# Nanobody changes against a CopG domain-containing protein

The target was a bacterial ribbon-helix-helix protein, a CopG domain-containing protein.

Target sequence: MTLTIDIAPELESQIRDRAAQQGLDLPEYVVRALREHLSQTESRGPPHLAKAEARLLQEINVGPPEEVWHRYRALIQKRQAEMLAEAEQAELIAISDLLEELNARRLERLAELARMRNTSLTAVMEQLGIKAPPHA

Starting nanobody, numbered sequentially along the chain: EVQLVESGGGVVQPGRSLRLSCAASGFLLSDYMTHWVRQAPGKGLEWIGNINRKGTTHYNPSLKSLVTISRDDSTNTLYLQMNSLRAEDTAIYYCARDFDLDADDDYWGKGTLVTVSS

The predicted pose of the binder on its target:
């Protein structure tokens, strides 16, 4: 099957030069370049996406340290029982700020992952086994 | 009792701007992290961004150039400014308190519908 295309003179000159450098005639060089391009397109997607996605998943899976959650819950219980000392109130505020910042960072990464997967926050959270958000 | 009431939605032409409001009662916005989230018809939720107790904001990277979250503590009202609206911005817009990936104690409003249509 013969394919005929019109190309700019500058591109034709480049193709002829490259074919000559490799010892190929022009048709052989073009077919080889197209085959290589198609191979790159097929292989480029999975490896590059997997690496970028793995980095996002690592950042999303960084949760609050377990001891921070335990201390937070203990302080909440003391506040509910009206037994929270003034120093403990300052500590609770500081822990709350830390947890809020970590949550915001994780939401940014989840939103980026949803964009990469061309899907919603809901779908990504379900895919990762994170709690299901409320439905409207 | 904690309540969040969104308003300011409606039909708006593409390319226009719109500001949504969220009136909070039963708590002070300056004491909690609050979020804007939206849901387009037939799709899942999309997180827009949040504002913490100190007024620091974080945004969905895909929307960062198009939206601004602000808060007026004197009226206890949260705002979402949206610019250069497109048809794909048609959605129900919600404000939420304490939306957290590790906790289950969030509060949500009923939402306000924004329709971007000529």
């Amino acid at each position: 099957m013969t394919l005929t295309i019109d190309i700019a003179p500058e591109l034709e000159s480049q193709i002829r030069d490259r074919a000559a450098q490799q010892g190929l005639d022009l048709p052989e060089y073009v077919v080889r370049a197209l085959r290589e391009h198609l191979s790159q397109t097929e292989s480029r997607g999975p490896p590059h996406l997997a690496k970028a996605e793995a980095r996002l998943l690592q950042e999303i899976n960084v949760g609050p340290p377990e001891e921070v959650w335990h201390r937070y819950r203990a302080l909440i219980q003391k506040r509910q029982a009206e037994m929270l000392a003034e120093a403990e109130q300052a500590e609770l505020i500081a822990i709350s700020d830390l947890l809020e910042e970590l949550n915001a960072r994780r939401l940014e990464r989840l939103a980026e992952l949803a964009r990469m997967r061309n899907t919603s926050l809901t779908a990504v959270m379900e895919q990762l086994g994170i709690k299901a958000p409320p439905h409207a | 009792e904690v309540q969040l009431v969104e308003s300011g939605g409606g039909v708006v032409q593409p390319g226009r701007s719109l500001r949504l409001s969220c009136a909070a009662s039963g708590f002070l916005l300056s004491d909690y992290m609050t979020h804007w989230v939206r849901q387009a018809p037939g799709k899942g939720l999309e997180w827009i961004g949040n504002i913490n107790r100190k007024g620091t904001t974080h945004y969905n990277p895909s929307l960062k150039s198009l939206v601004t979250i602000s808060r007026d503590d004197s009226t206890n009202t949260l705002y979402l400014q949206m610019n250069s609206l497109r048809a794909e911005d048609t959605a129900i817009y919600y404000c939420a308190r304490d939306f957290d990936l590790d906790a289950d104690d969030d509060y949500w409003g009923k939402g306000t519908l924004v329709t971007v249509s000529s």

All structures and binding effects described here were predicted by computation, and none was measured.

## p.His58Val + p.Leu101Asp + p.Asp102Val

In the binder's CDR2, His58 hydrogen-bonded to target Glu101. In CDR3, Leu101 lay against target Arg106, Leu107, Leu110, Met125 and Ile130, and Asp102 formed a salt bridge with Arg106. With all three replaced, the binder was predicted to be far looser than the starting design, which remained the working design.

The candidate could not be placed reliably. Putting a charge into Leu101's largely hydrophobic site was a plausible cause, but no change was isolated.

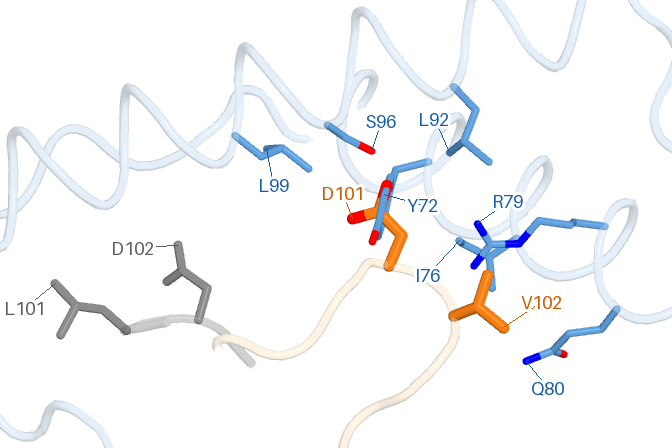
Close-up of p.Leu101Asp + p.Asp102Val laid onto the earlier design's pose, with old side chains gray, new ones orange and target residues, including Tyr72, Ile76 and Arg79, blue. The close-ups each come from a single predicted structure, whose polar contacts are dashed; the discussion ignores those that don't recur across predictions.

## p.Phe99Tyr + p.Asp102Arg

CDR3 Phe99 touched target Leu107 and Leu121, while Asp102 met target Trp69 and Arg106. The modelled effect was a probable impairment, and the pair was dropped.

No dependable pose emerged. Arginine may have repelled target Arg106, or tyrosine's hydroxyl may have fitted poorly among the leucines.

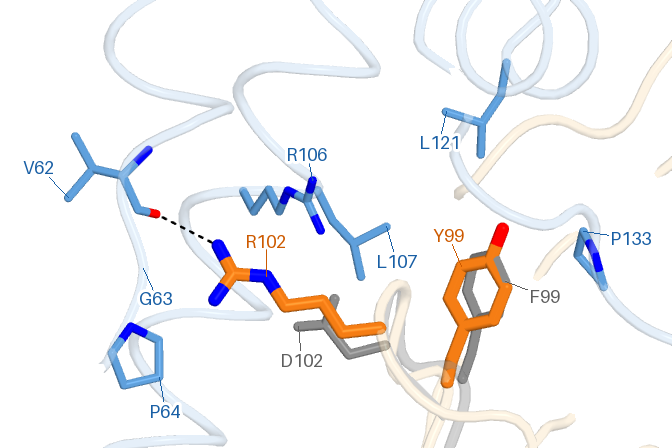
The p.Phe99Tyr + p.Asp102Arg changes with target Arg106, Leu107 and Leu121.

## p.Asp100Asn

CDR3 Asp100 rested against target Asn103 and made a backbone hydrogen bond to target Lys131. The binder carrying asparagine outperformed the working design in predicted binding and replaced it.

Asn100 kept the Asn103 contact and lost the hydrogen bond, so contacts did not explain the gain. Removing a negative charge near an acidic target helix may have helped.

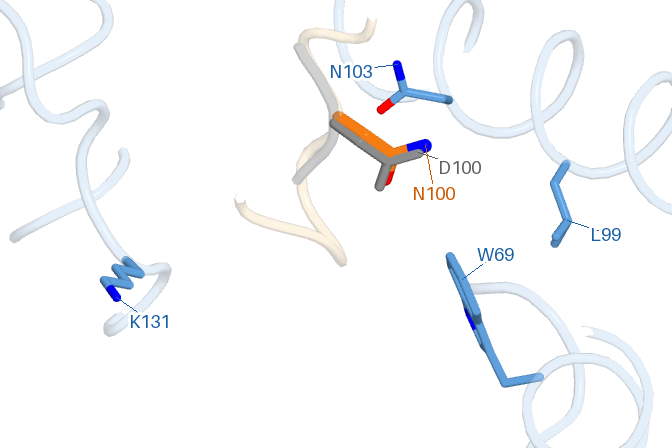
The p.Asp100Asn change with target Trp69, Leu99, Asn103 and Lys131.

## p.Tyr59His + p.Asp102Gln

CDR2 Tyr59 only grazed target Glu108, whereas CDR3 Asp102 touched target Trp69 and paired with Arg106. This candidate showed reduced binding in the predictions and was set aside.

His59 remained peripheral. Gln102 hydrogen-bonded to target Trp69 but gave up the salt bridge, perhaps without enough new packing to compensate. The two changes were not separated.

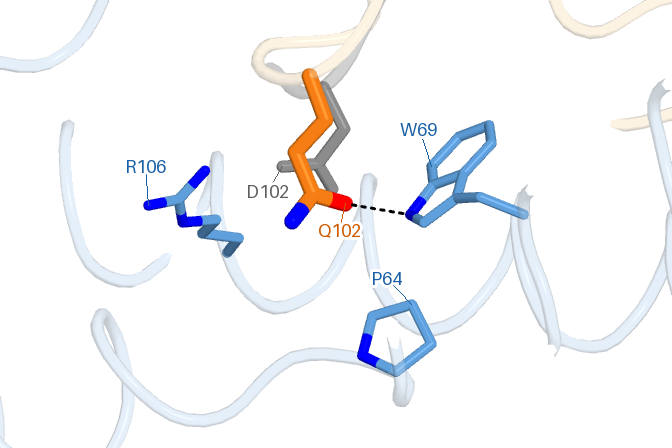
The p.Asp102Gln change with target Pro64, Trp69 and Arg106.

## p.Phe99Leu + p.Leu101Val

CDR3 Phe99 and Leu101 together covered target Leu107, Leu110, Leu121 and Met125, and both made backbone hydrogen bonds to Asn103. With the two substitutions, predicted binding weakened, and neither was kept.

The candidate's placement was uncertain. Both replacements were hydrophobic but smaller, suggesting that this patch needed reach and bulk as well as nonpolar character.

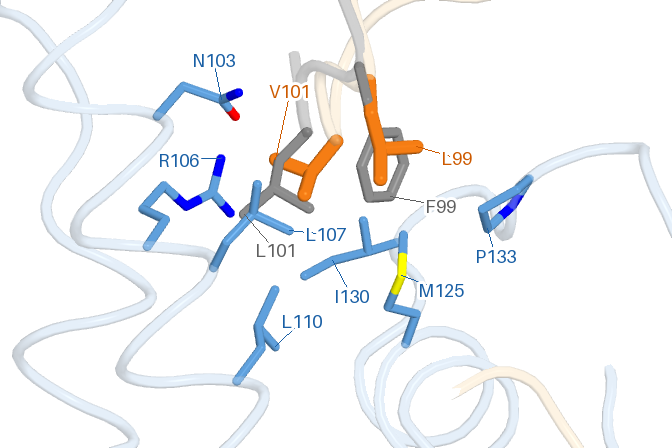
The p.Phe99Leu + p.Leu101Val changes with target Asn103, Leu107, Leu110 and Met125.

## p.Met33Ala

CDR1 Met33 lay against Glu100 on a target helix. With alanine there, the binder was predicted to be far tighter, and it became the working design.

Ala33 still touched target Glu100, so the contacts gave no clear explanation. Methionine may have crowded the glutamate where a methyl group fitted comfortably.

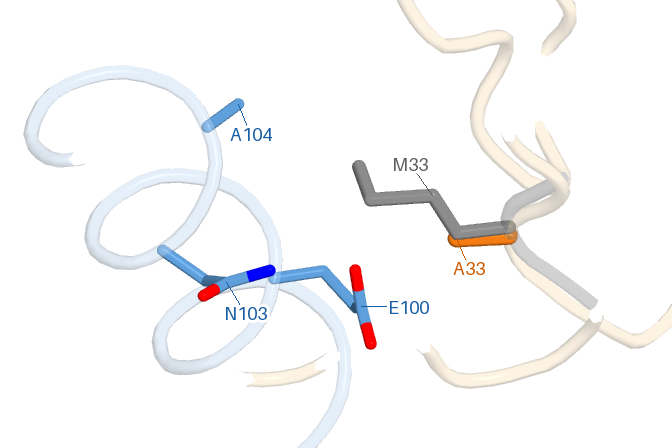
The p.Met33Ala change with target Glu100, Asn103 and Ala104.

## p.Asn52Leu + p.Asp104Leu + p.Asp105Thr

CDR2 Asn52 and CDR3 Asp105 had no lasting target contacts, while Asp104 formed a salt bridge with target Lys131. The computed result was a probable impairment, and the working design stood.

Leu52 met target Glu100 and Glu101, Leu104 traded the salt bridge for contact with target Pro133, and Thr105 stayed free. Binder Trp108 also reached Pro133, while Leu101 lost target Ile130. A leucine against carboxylates may have been costly, though the blame could not be assigned.

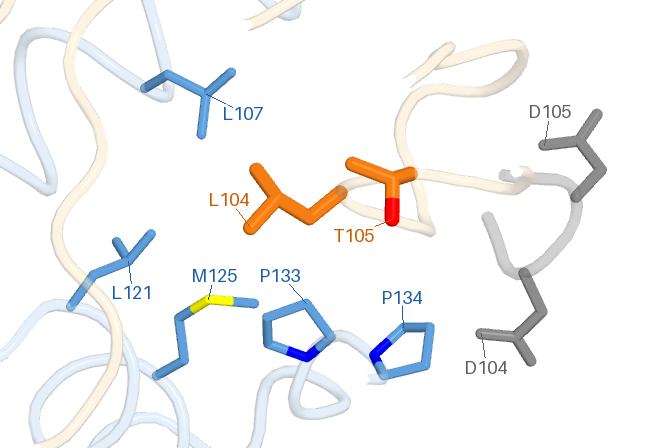
The p.Asp104Leu + p.Asp105Thr changes, with the old binder laid onto the new pose, and target Met125, Pro133 and Pro134.

## p.Leu28Thr + p.Ala33Met

In CDR1, Leu28 made no consistent contact and Ala33 touched target Glu100. The binder carrying both changes fell far short of the working design in predicted binding and was discarded.

Thr28 stayed off the interface. Met33 touched target Glu100, which also gained a salt bridge with binder Arg53, to no net benefit. The earlier single change at position 33 pointed to methionine as the likely cause.

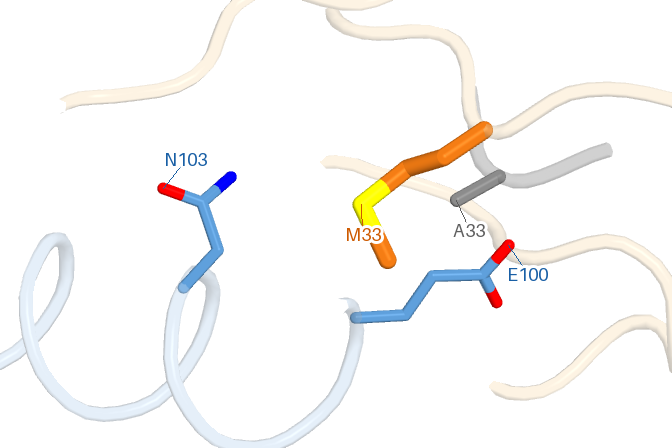
The p.Ala33Met change with target Glu100 and Asn103.

## p.Asp102Tyr + p.Ala103Leu

CDR3 Asp102 contacted target Trp69 and Arg106, and Ala103 made a backbone hydrogen bond to target Lys131. The candidate showed improved binding in the predictions, and both changes were carried forward.

Tyr102 hydrogen-bonded to the backbone of target Val62 and spread across Pro64, Trp69, Leu102, Asn103 and Arg106. Binder Leu103 settled against target Trp69 and Tyr72. This broader packing apparently outweighed losing the salt bridge, the Lys131 bond and some contacts of binder Leu45 and Leu101.

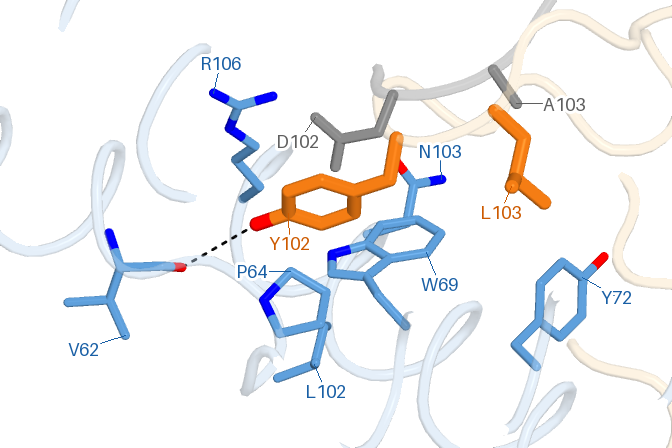
The p.Asp102Tyr + p.Ala103Leu changes with target Val62, Pro64, Trp69, Tyr72 and Arg106.

## p.His58Tyr

CDR2 His58 hydrogen-bonded to target Glu101 and lay against Ala104 and Glu108. With tyrosine, predicted binding held about steady, so histidine stayed.

Tyr58 lost the hydrogen bond but added contact with target Arg105, possibly an even trade.

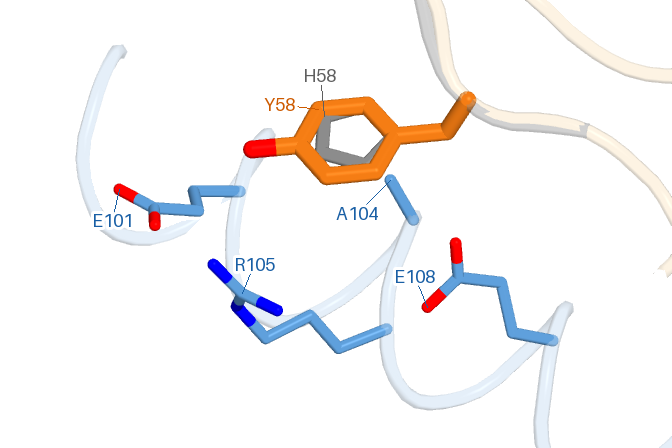
The p.His58Tyr change with target Glu101, Ala104, Arg105 and Glu108.

## p.His58Tyr + p.Tyr102Asp

Binder His58 bonded to target Glu101, while Tyr102 covered the surface around target Pro64 and Trp69. This candidate was predicted to be looser than the working design and was not kept.

Tyr58 touched target Ala104 and Glu108. Asp102 recovered the salt bridge with target Arg106 but lost most of tyrosine's packing. Since p.His58Tyr alone had been neutral, position 102 probably accounted for the decline.

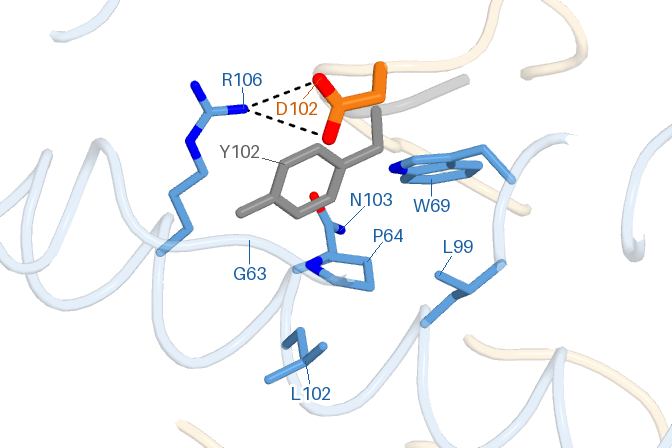
The p.Tyr102Asp change with target Pro64, Trp69, Leu102 and Arg106.

## p.Asp104Leu + p.Asp105Thr + p.Asp106Ala

In CDR3, Asp104 paired with target Lys131, Asp105 had no stable partner, and Asp106 brushed target Pro133 and Pro134. The modelled effect was a probable improvement, and all three changes entered the working design.

Leu104 rested against target Lys131. Binder Ala106 and Leu101 contacted target Pro133, which Thr105 grazed. Less charged, more hydrophobic side chains may have suited this target loop. The changes at 104 and 105 had fared poorly alongside p.Asn52Leu, but the working design had also differed, so no single change earned the credit.

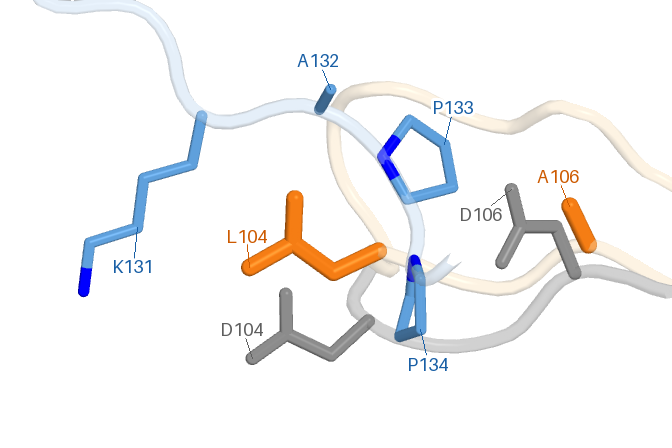
The p.Asp104Leu + p.Asp106Ala changes with target Lys131, Ala132, Pro133 and Pro134.

## p.Phe99Ile

CDR3 Phe99 lay against target Leu107, Leu121 and Pro133. The binder carrying isoleucine underperformed the working design in predicted binding, and phenylalanine stayed.

Ile99 kept the backbone hydrogen bond to target Asn103 but none of that packing, and binder Leu103 lost target Leu99. The shorter, branched side chain probably could not span the patch.

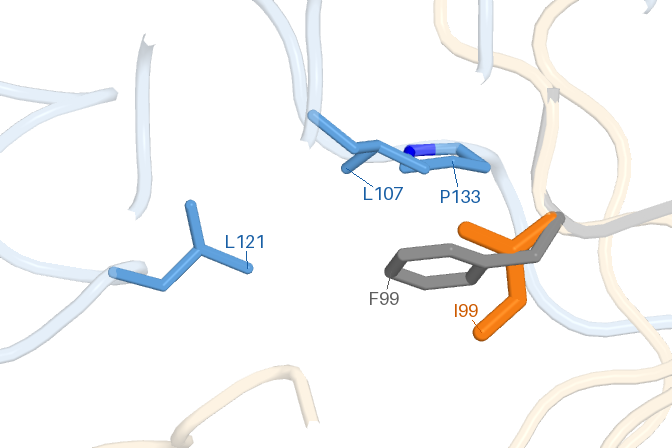
The p.Phe99Ile change with target Leu107, Leu121 and Pro133.

## p.Asn52Thr + p.Leu104Ile

CDR2 Asn52 skimmed target Glu101, and CDR3 Leu104 touched target Lys131. The candidate showed essentially unchanged predicted binding and was not adopted.

Thr52 made no lasting contact and Ile104 kept the Lys131 contact, although binder Leu103 lost target Leu99. Both changes were probably too conservative to matter much.

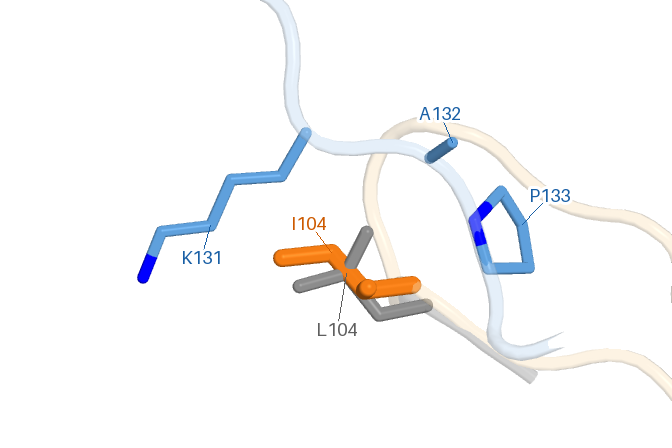
The p.Leu104Ile change with target Lys131, Ala132 and Pro133.

## p.Ala33Met + p.His58Tyr + p.Ala106Asp

Binder Ala33 touched target Glu100, His58 hydrogen-bonded to target Glu101 and Glu108, and Ala106 met target Pro133. With these changes, predicted binding weakened sharply, and none was retained.

Met33 additionally reached target Ala104, Tyr58 lost the Glu108 hydrogen bond, and Asp106 still touched Pro133. Binder Arg53 lost packing against target Asp97, and Trp108 lost its bond to the backbone of target Pro134. Methionine was again the leading suspect, though the restored aspartate may have contributed.

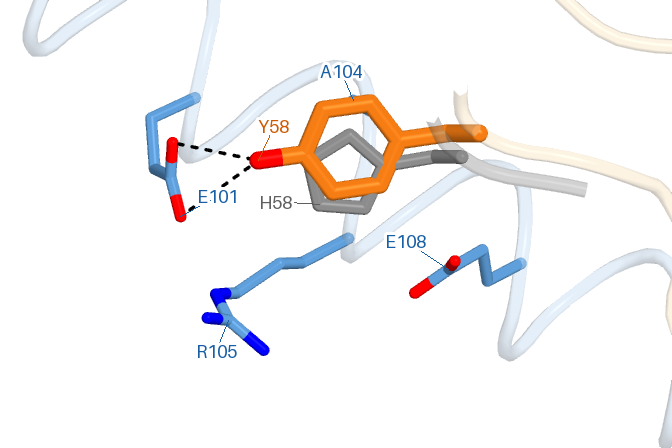
The p.His58Tyr change with target Glu101, Ala104, Arg105 and Glu108.

## p.Asn100Trp

CDR3 Asn100 touched only target Asn103. With tryptophan, the binder was predicted to be far looser, so asparagine remained.

Trp100 reached target Tyr72, Leu99, Glu100 and Asn103 and hydrogen-bonded to Glu100. However, binder Phe99 lost target Leu121, and binder Leu103 lost target Leu99. The bulky ring may have gained its contacts by displacing well-seated neighbours.

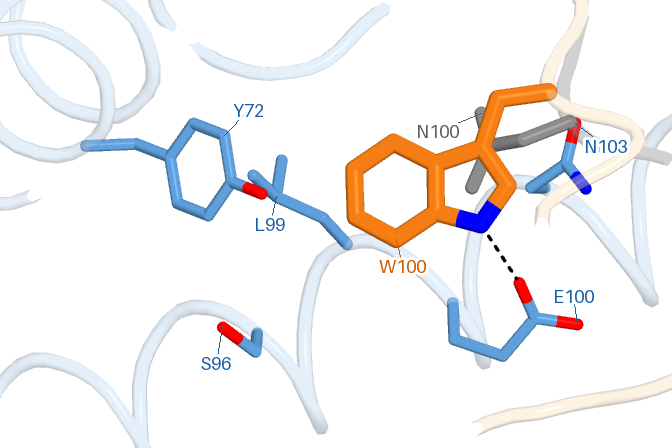
The p.Asn100Trp change with target Tyr72, Leu99, Glu100 and Asn103.

## p.His58Phe

CDR2 His58 hydrogen-bonded to target Glu101 and Glu108 and touched Ala104. The predictions made phenylalanine a probable wash, and the working design stood.

Phe58 lay against target Ala104, Arg105 and Glu108 without hydrogen bonds, suggesting that ring packing was sufficient here.

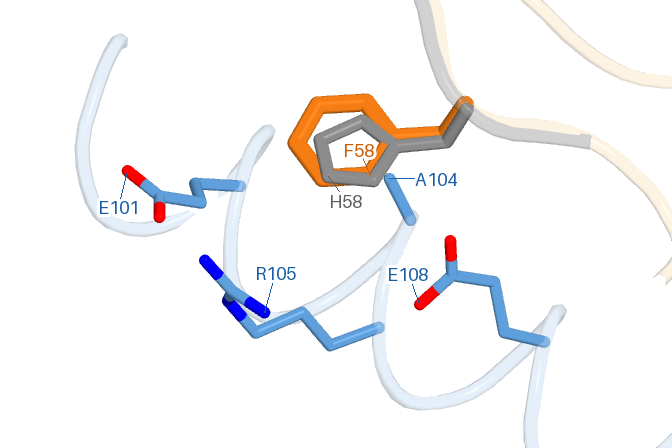
The p.His58Phe change with target Glu101, Ala104, Arg105 and Glu108.

## The resulting design

The best design carried p.Met33Ala + p.Asp100Asn + p.Asp102Tyr + p.Ala103Leu + p.Asp104Leu + p.Asp105Thr + p.Asp106Ala. It was predicted to bind far better than the starting nanobody, with a confidently modelled interface.

Final sequence: EVQLVESGGGVVQPGRSLRLSCAASGFLLSDYATHWVRQAPGKGLEWIGNINRKGTTHYNPSLKSLVTISRDDSTNTLYLQMNSLRAEDTAIYYCARDFNLYLLTAYWGKGTLVTVSS

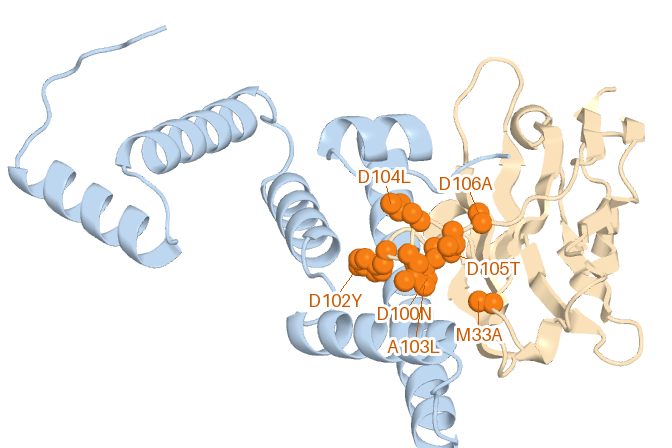
The whole final complex, with the target pale blue, the binder pale orange and side chains that differ from the start as orange spheres.

## What the predictions favored

The predictions favored a largely hydrophobic CDR3 with few acidic residues. Binder Phe99 and Leu101 covered target Leu107, Leu121, Met125 and Pro133 while making backbone hydrogen bonds to Asn103. Tyrosine at binder position 102 and leucine at 103 suited the surface around target Trp69. Position 100 did best with the compact, neutral asparagine, and Leu104, Thr105 and Ala106 were favored as a group beside the target's Lys131–Pro133 loop.

Elsewhere in the binder, the clearest preference was for a small side chain at 33, while 58 accepted histidine, tyrosine or phenylalanine. Arg53 paired with target Asp97, and framework Leu45, Trp47 and Trp108 also supported the interface, but these were never varied.

The predictions argued against methionine at 33, tryptophan at 100 and a smaller aliphatic residue at 99. Less certainly, because the changes came in combinations, they also disfavored shrinking or charging 101, arginine or glutamine at 102, and leucine at 52.